# Redesigning a minibinder for a Streptomyces PASTA domain-containing protein

The target was a PASTA domain-containing protein from Streptomyces, or possibly just one domain of it.

Target sequence: MSEKDEPNEPLPVMSEKKSEAWARHFAASMARSARVMVDDSTERPKVQGCTGKNGETAGDGRFSMDYAVRAPLPVADHATAVGRVREALEERGYEITGYQELQGDEPSVILEAVSRKDGFSVAVEGLPSSESLLFSVSTPCLLPPGAKQEKV

The starting design was a 67-residue minibinder with three helices: MTNEELDEVVREVIEENREFLEEKGIDLEVMIAELRAAARAFRNSNPGGDPTPEQVKEELEAVIAEL

In silico complex, binder last:
């Protein structure tokens, strides 16, 4: 059995650059499963700080990566394409935490999933007016290389 | 927070900033989806607790401020 540090589990260590590259690579993998081509001009990487239970921040530089990118796809194909992504995520052991097909001003379809082991979170939304899919990837809280993790 | 509560915050932020977003020429459908993604990411990056609607709103307003 692995030893656990329950009170203050170590954060995964990854640089901002590696986290963006990882997120971009994962989004591309989902797009391949959906059989769509991402539009690189739409990518939006964003680094955000992590907070503790009561909004505490640490001085150790911990962060998470929030990455999004879109791919063109006619509305009629949204549900089928997202279904392919769902299957691929399930094969990788992701837990599906949300799936809905919608109408009106809402997304045409939304899929949410999380890796229970690692805390990585992903989503795919169909955008009917824009005729596109939005892929999003969120990393867990990460510690930059060389930082000393603080208690929070 | 439930997904329904997050969606309510996203809608509120969009309505409070609608004129600004329209003046910037921003596609509201895309912005709504990006804010929804950001809200979910913020919820997921707070492992010690469940954020309040006010905390989520503050994060989304920060996203808009960077436009």
């Amino acid at each position: 059995m692995s030893e656990k540090d329950e009170p203050n589990e170590p954060l995964p260590v990854m640089s901002e650059k590696k986290s963006e590259a990882w997120a971009r690579h994962f989004a591309a993998s989902m797009a391949r499963s959906a059989r769509v081509m991402v539009d690189d001009s739409t990518e939006r990487p964003k680094v955000q700080g992590c907070t503790g239970k009561n909004g505490e921040t640490a001085g150790d530089g911990r962060f998470s990566m929030d990455y999004a990118v879109r791919a063109p796809l006619p509305v009629a194909d949204h549900a089928t394409a997202v279904g392919r992504v769902r299957e691929a995520l399930e094969e990788r052991g992701y837990e599906i935490t949300g799936y809905q097909e919608l109408q009106g001003d809402e997304p045409s379809v939304i899929l949410e999933a999380v890796s229970r082991k690692d805390g990585f979170s992903v989503a795919v939304e169909g955008l009917p007016s824009s005729e596109s899919l939005l892929f999003s990837v969120s990393t867990p809280c990460l510690l930059p290389p060389g930082a000393k993790q603080e208690k929070v | 927070m439930t997904n329904e509560e997050l969606d309510e915050v996203v809608r509120e932020v969009i309505e409070e900033n609608r004129e600004f977003l329209e003046e910037k020429g921003i596609d509201l459908e895309v912005m709504i989806a990006e804010l929804r993604a950001a809200a979910r990411a913020f919820r997921n990056s707070n492992p010690g607790g469940d954020p309040t609607p006010e905390q989520v709103k503050e994060e989304l307003e920060a996203v808009i401020a960077e436009l």

All structures and outcomes here were computed rather than measured, so real binding may differ.

The binder sat mainly on its second helix. At one end, its Glu29 and the nearby loop residue Asp27 met the target around Ser130. Further along, binder Glu34 paired with target Arg44, while binder Arg36 and Arg40 faced an acidic patch made by target Glu112 and Glu125. The first helix also reached target Glu112, and the third leaned on target Lys46. Each round changed the best binder so far, called the baseline.

Round 1. Glu29Tyr and Val30Thr changed neighbors on the second helix. Glu29 had rested against target Leu127, Pro128 and Ser129, hydrogen-bonding to Ser129 and Ser130, while Val30 had touched target Arg70. The pair was predicted to compromise affinity severely. No reliable pose emerged, so the contacts could not show which change was responsible.

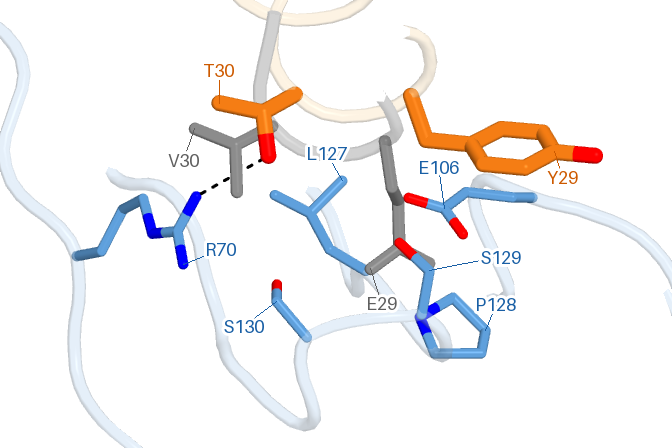
Glu29Tyr and Val30Thr near target Arg70 and Leu127 to Ser130, with old side chains in gray, new ones in orange and target residues in blue. Each close-up shows one of several predicted models, with close polar atoms joined by dashes; only those that persist from model to model count as bonds in the text.

Round 2. Ala37Gly came with Arg40His. Ala37 had grazed target Asp66 and Ser136, and Arg40 had formed salt bridges with target Glu112 and Glu125. The predicted verdict was a loss. The binder shifted, with His40 touching target Glu112 and hydrogen-bonding to target Ser121, while Gly37 made no lasting contact and binder Ala33 and Ala41 lost their packing. A shorter, mostly neutral histidine probably could not hold both acids, and glycine may have loosened the helix.

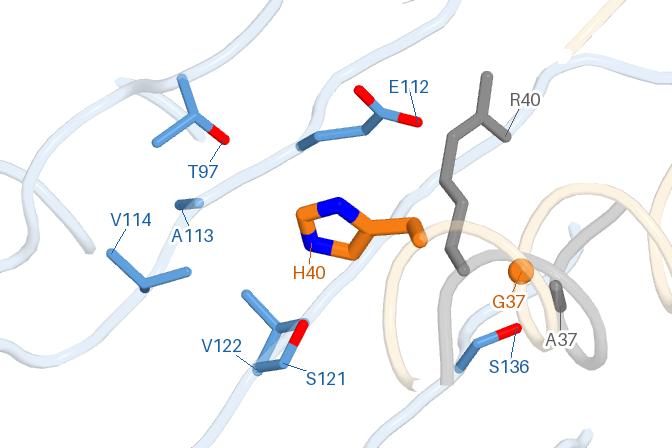
Arg40His and Ala37Gly with target Glu112, Ser121 and Ser136.

Round 3. Glu29Asn shortened the side chain bonded to target Ser129 and Ser130, and Glu34Arg reversed the charge paired with target Arg44. Together they seemed to diminish predicted affinity greatly. The binder could not be placed with confidence. Asparagine may have fallen short of the serines, and the facing arginines may have repelled each other.

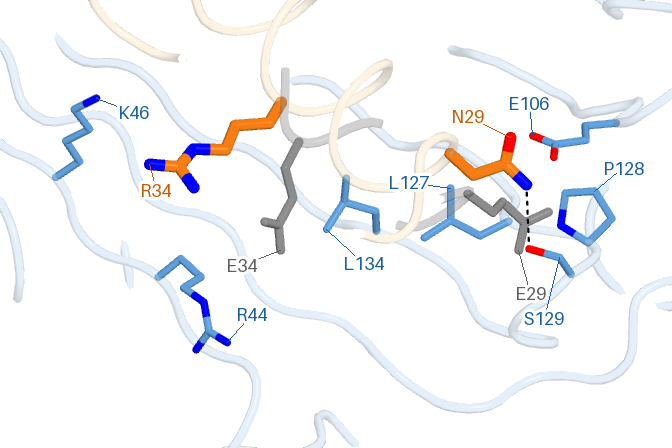
Glu29Asn and Glu34Arg with target Arg44, Lys46 and Leu127 to Ser129.

Round 4. Glu29Phe, made alone, put an aromatic ring in place of the glutamate that bonded to the target's two serines. The prediction marked it as strongly affinity-reducing. There was no dependable pose to inspect, but a phenylalanine side chain cannot make those hydrogen bonds, which plausibly explained the loss.

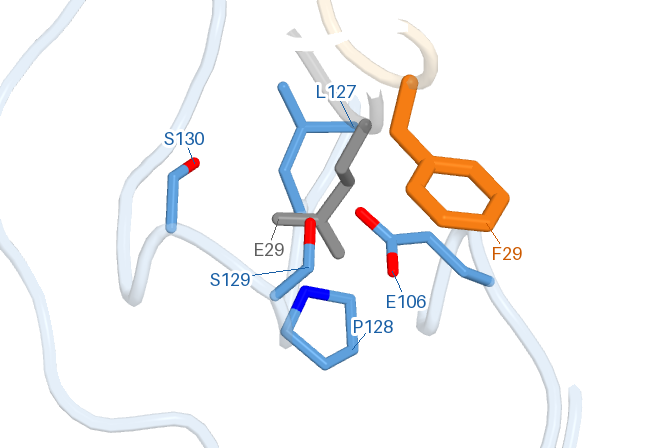
Glu29Phe beside target Glu106 and Leu127 to Ser130.

Round 5. Arg40Tyr replaced the bridge between target Glu112 and Glu125, and Gln55Glu altered a third-helix residue that had brushed target Gly55. Relative to the baseline, the pair was predicted to disfavor complex formation. The binder took a different pose, in which Tyr40 had no consistent partner and Glu55 paired with target Arg32. Losing the arginine may have freed the binder to move, though the new acid could also have drawn it away.

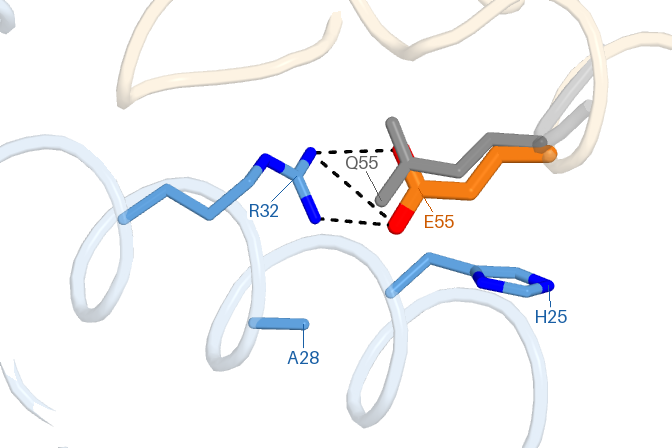
Gln55Glu near target His25, Ala28 and Arg32, with the old binder laid onto the new pose.

Round 6. Glu29His put a polar ring where glutamate had met target Leu127 to Ser130. Given this change, the binder was expected to bind far worse. Again its placement was uncertain. Histidine can hydrogen-bond, so the result suggested that reach and shape mattered along with polarity.

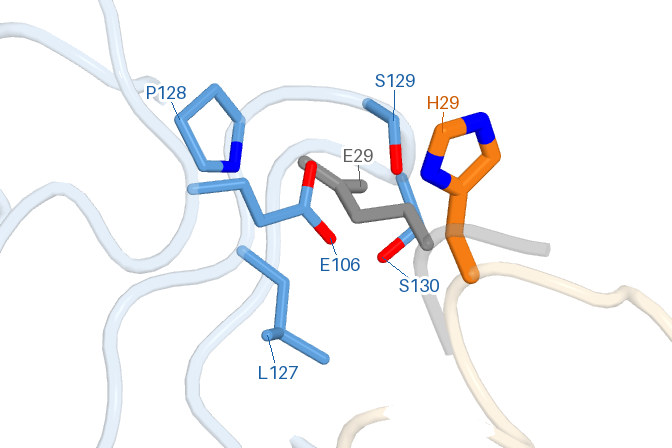
Glu29His beside target Glu106 and Leu127 to Ser130.

Round 7. Glu59Pro removed a third-helix glutamate that had formed a salt bridge with target Lys46. The change boosted predicted affinity and joined the baseline. Pro59 only skimmed target Gln48, while binder Asn44 gained packing against target Ser121. Proline often bends a helix and might have adjusted the fit, but these contacts did not really explain the gain.

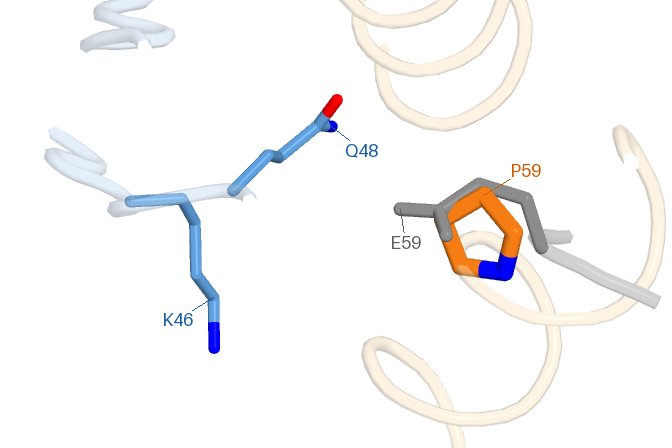
Glu59Pro with target Lys46 and Gln48.

Round 8. Glu34Met and Arg40Lys changed two charged residues, the first paired with target Arg44 and the second with target Glu112 and Glu125. The computed verdict was a large loss. Met34 lay against target Arg44 and Leu134 without a salt bridge, and Lys40 bridged only to target Glu112. Binder Pro47 picked up target Glu6, but binder Asn44 lost several contacts. Lysine probably could not span two acids as arginine's broad tip had, although the missing charge at position 34 may have mattered too.

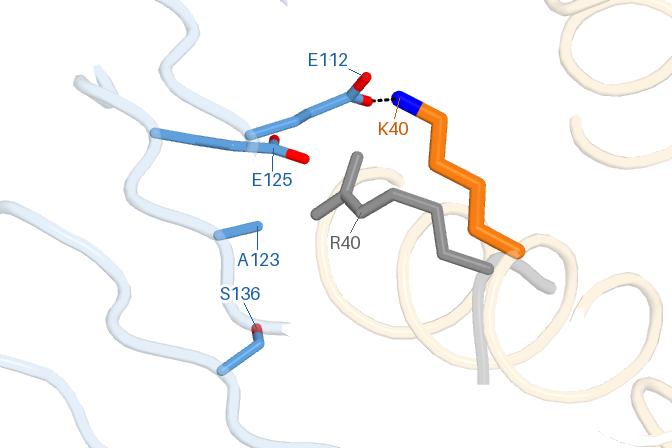
Arg40Lys among target Glu112, Ala123, Glu125 and Ser136.

Round 9. Glu29Ile swapped the glutamate bonded to target Ser129 and Ser130 for a branched hydrocarbon. It seemed to diminish modelled affinity sharply. Ile29 touched target Glu106 and Ser129 without hydrogen bonds, and binder Asp27 lost its bond to target Ser130. Packing alone was apparently a poor substitute for the polar network.

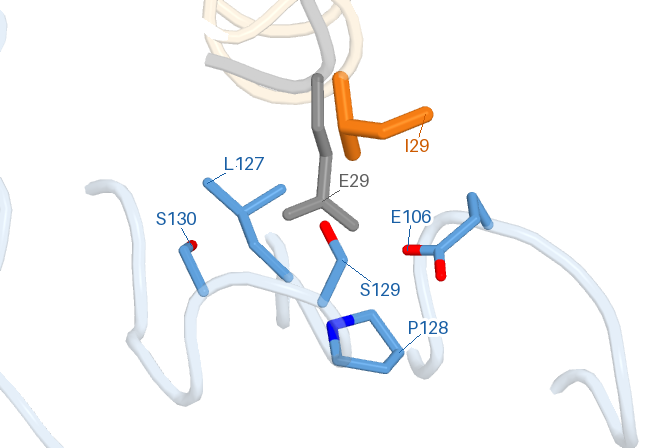
Glu29Ile beside target Glu106 and Leu127 to Ser130.

Round 10. Ser45Gly and Gly49Glu altered the end of the second helix and the following loop. Ser45 had lightly touched several target residues, including Cys50, Ser64 and Cys141, and Gly49 had grazed target Lys53. The prediction marked the pair as roughly affinity-neutral, and it was not kept. Gly45 retained a few faint contacts and Glu49 settled against target Lys53. Either both changes mattered little or their effects cancelled.

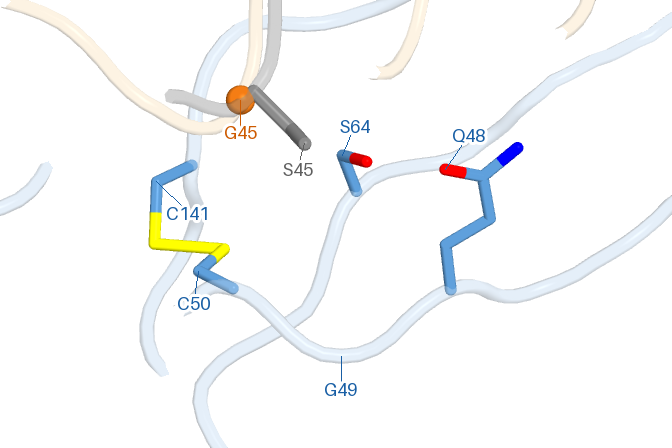
Ser45Gly near target Gln48, Cys50, Ser64 and Cys141.

Round 11. Glu29Asp shortened the acid facing target Ser129 and Ser130, while Ala41Arg enlarged a residue that had rested on target Asp66. Compared with the baseline, the pair was predicted to disfavor complex formation strongly. No trustworthy pose was found. Aspartate may have lacked the reach despite keeping the charge, or arginine may have crowded the interface.

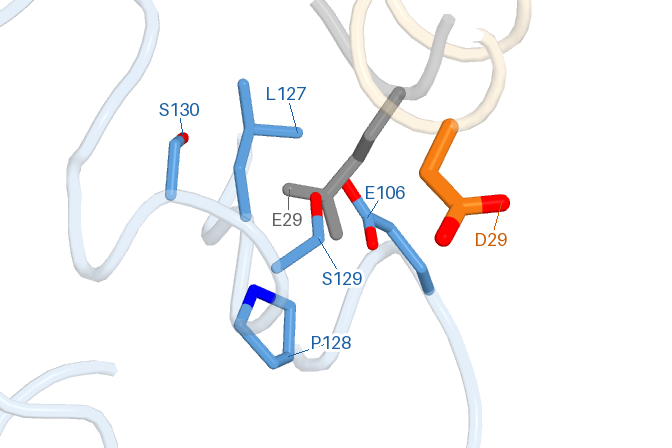
Glu29Asp beside target Glu106 and Leu127 to Ser130.

Round 12. Ala37Leu added bulk where alanine had skimmed target Asp66, Leu134 and Ser136, and Arg40Glu reversed the charge held between target Glu112 and Glu125. With these changes, the binder was expected to bind much worse. Its position was left unresolved. Repulsion among three glutamates was a likely cause, though leucine may also have been too large.

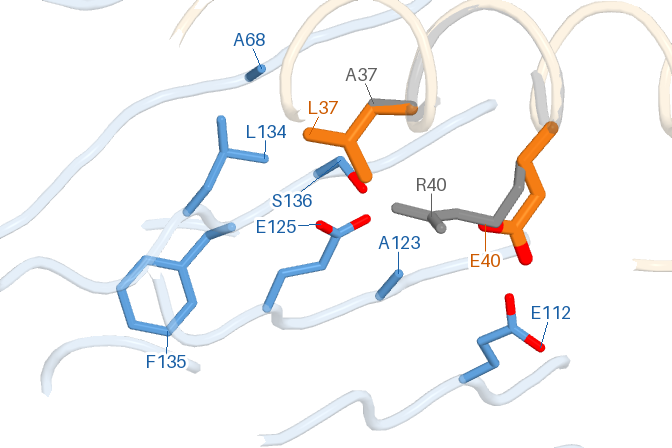
Arg40Glu and Ala37Leu near target Glu112, Glu125, Leu134 and Ser136, with the variant laid onto the earlier design's pose.

Round 13. Val30Ala trimmed the side chain lying on target Arg70, and Leu67Pro changed the binder's last residue, which had just reached target Arg44. The pair badly compromised predicted affinity. Ala30 scarcely met target Arg70 and Pro67 had no stable contact. Binder Asp27 also lost its bond to target Ser130, and binder Asn44 its packing on target Ser121. Valine may have braced this end of the helix, but its role was not isolated.

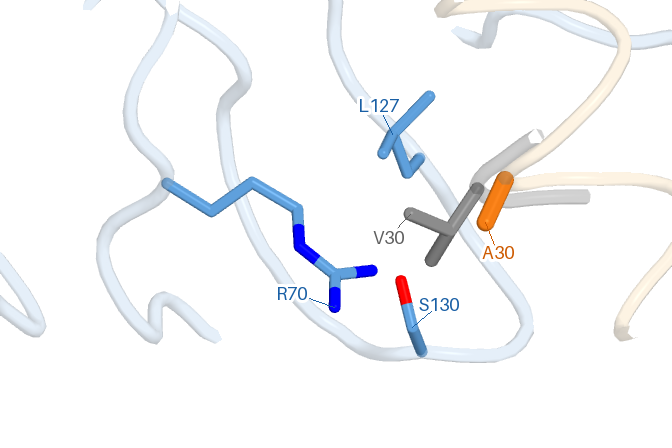
Val30Ala with target Arg70, Leu127 and Ser130.

Round 14. Asn46Tyr and Pro47Tyr placed two aromatic rings in the loop after the second helix. Asn46 had touched and hydrogen-bonded to target Thr51, while Pro47 had no regular partner. The predicted verdict was a gain, and both entered the baseline. Tyr46 lay along target Thr51, Gly52 and Lys53. Tyr47 nestled among target Pro7, Cys50, Thr51, Gly52, Arg62 and Val152, made backbone-to-backbone hydrogen bonds with Thr51 and Lys53, and bonded to the backbone of target Glu56 and Ala58. Elsewhere, binder Arg40 and Gln55 gained hydrogen bonds to target Ser136 and Lys53, respectively. Tyrosine probably suited these target loops by offering both a broad ring and a hydroxyl for exposed backbone, though neither change was tested alone.

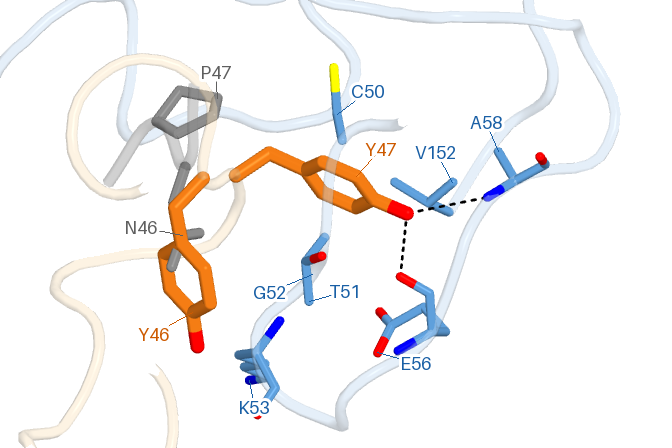
Pro47Tyr and Asn46Tyr with target Cys50 to Lys53, Glu56, Ala58 and Val152.

Round 15. Glu29Gln neutralized the residue bonded to target Ser129 and Ser130, and Pro59His replaced a proline that by then had no persistent contact. The pair seemed to enhance predicted affinity and became the baseline. Gln29 kept the packing on target Leu127 to Ser129 and hydrogen-bonded to Ser129 and the backbone of target Asp105 and Glu106, whereas His59 only brushed target Gln48. Binder Asp27 switched from target Ser130 to Ser129, and binder Tyr46 gained a bond to the backbone of target Gly52. Glutamine has glutamate's length but can also donate hydrogen bonds, which plausibly suited this acidic neighborhood. A contribution from replacing the helix's proline could not be excluded.

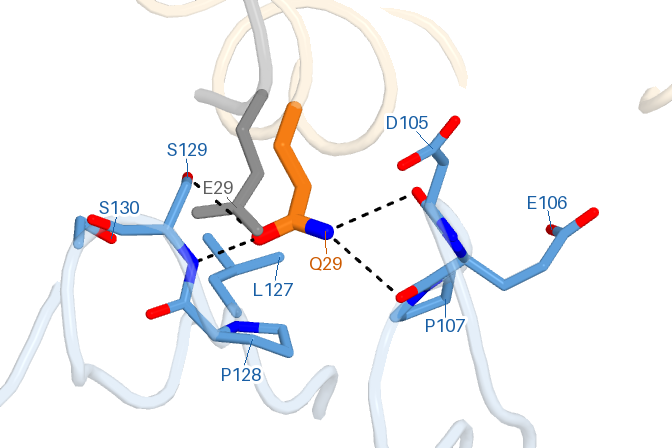
Glu29Gln with target Asp105 to Pro107 and Leu127 to Ser130.

Round 16. Gln29Tyr replaced the amide linking target Asp105, Glu106 and Ser129, and Gly49Glu changed a loop residue then grazing target Lys4 and Asp5. The prediction marked the pair as affinity-reducing, so the baseline stood. Tyr29 touched target Glu106 and Ser129 but made no hydrogen bonds. Glu49 formed a salt bridge with target Lys53, and binder Asn3 and Ala41 gained contacts, yet binder Phe42 lost its packing and Tyr46 its bonds to the target backbone. The lost hydrogen bonds probably outweighed the additions.

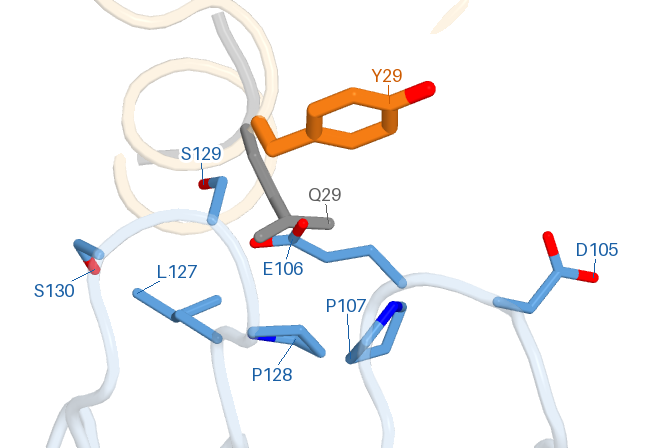
Gln29Tyr with target Asp105 to Pro107 and Leu127 to Ser130.

The best design was the one from round 15, carrying Glu29Gln, Asn46Tyr, Pro47Tyr and Glu59His, the last by way of proline. It was predicted to bind far better than the start, with a confidently modelled interface.

Final sequence: MTNEELDEVVREVIEENREFLEEKGIDLQVMIAELRAAARAFRNSYYGGDPTPEQVKEHLEAVIAEL

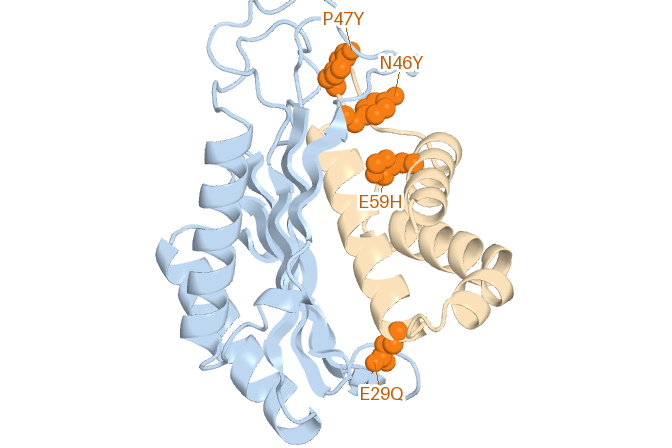
The whole final complex, with the target in pale blue, the binder in pale orange and side chains that differ from the start as orange spheres.

Against this target, the predictions favored a helix held at both ends and in the middle. At binder position 29 they favored a long, flexible polar side chain, glutamate or, in the best design, glutamine, to hydrogen-bond around target Ser129. In the middle they favored binder Arg40 between target Glu112 and Glu125, with Arg36 retained beside it and Glu34 opposite target Arg44. At the far end they favored tyrosines at binder positions 46 and 47, spread over the target loop around Thr51. Binder position 59 did not need its acid, and in the final design binder Glu66 paired with target Lys46 instead.

The predictions disfavored rings or isoleucine at binder position 29. Designs that shortened that side chain, replaced Arg40, Glu34 or Val30, or enlarged Ala37 or Ala41 also fared worse, although those changes all came in pairs, so each warning is less certain.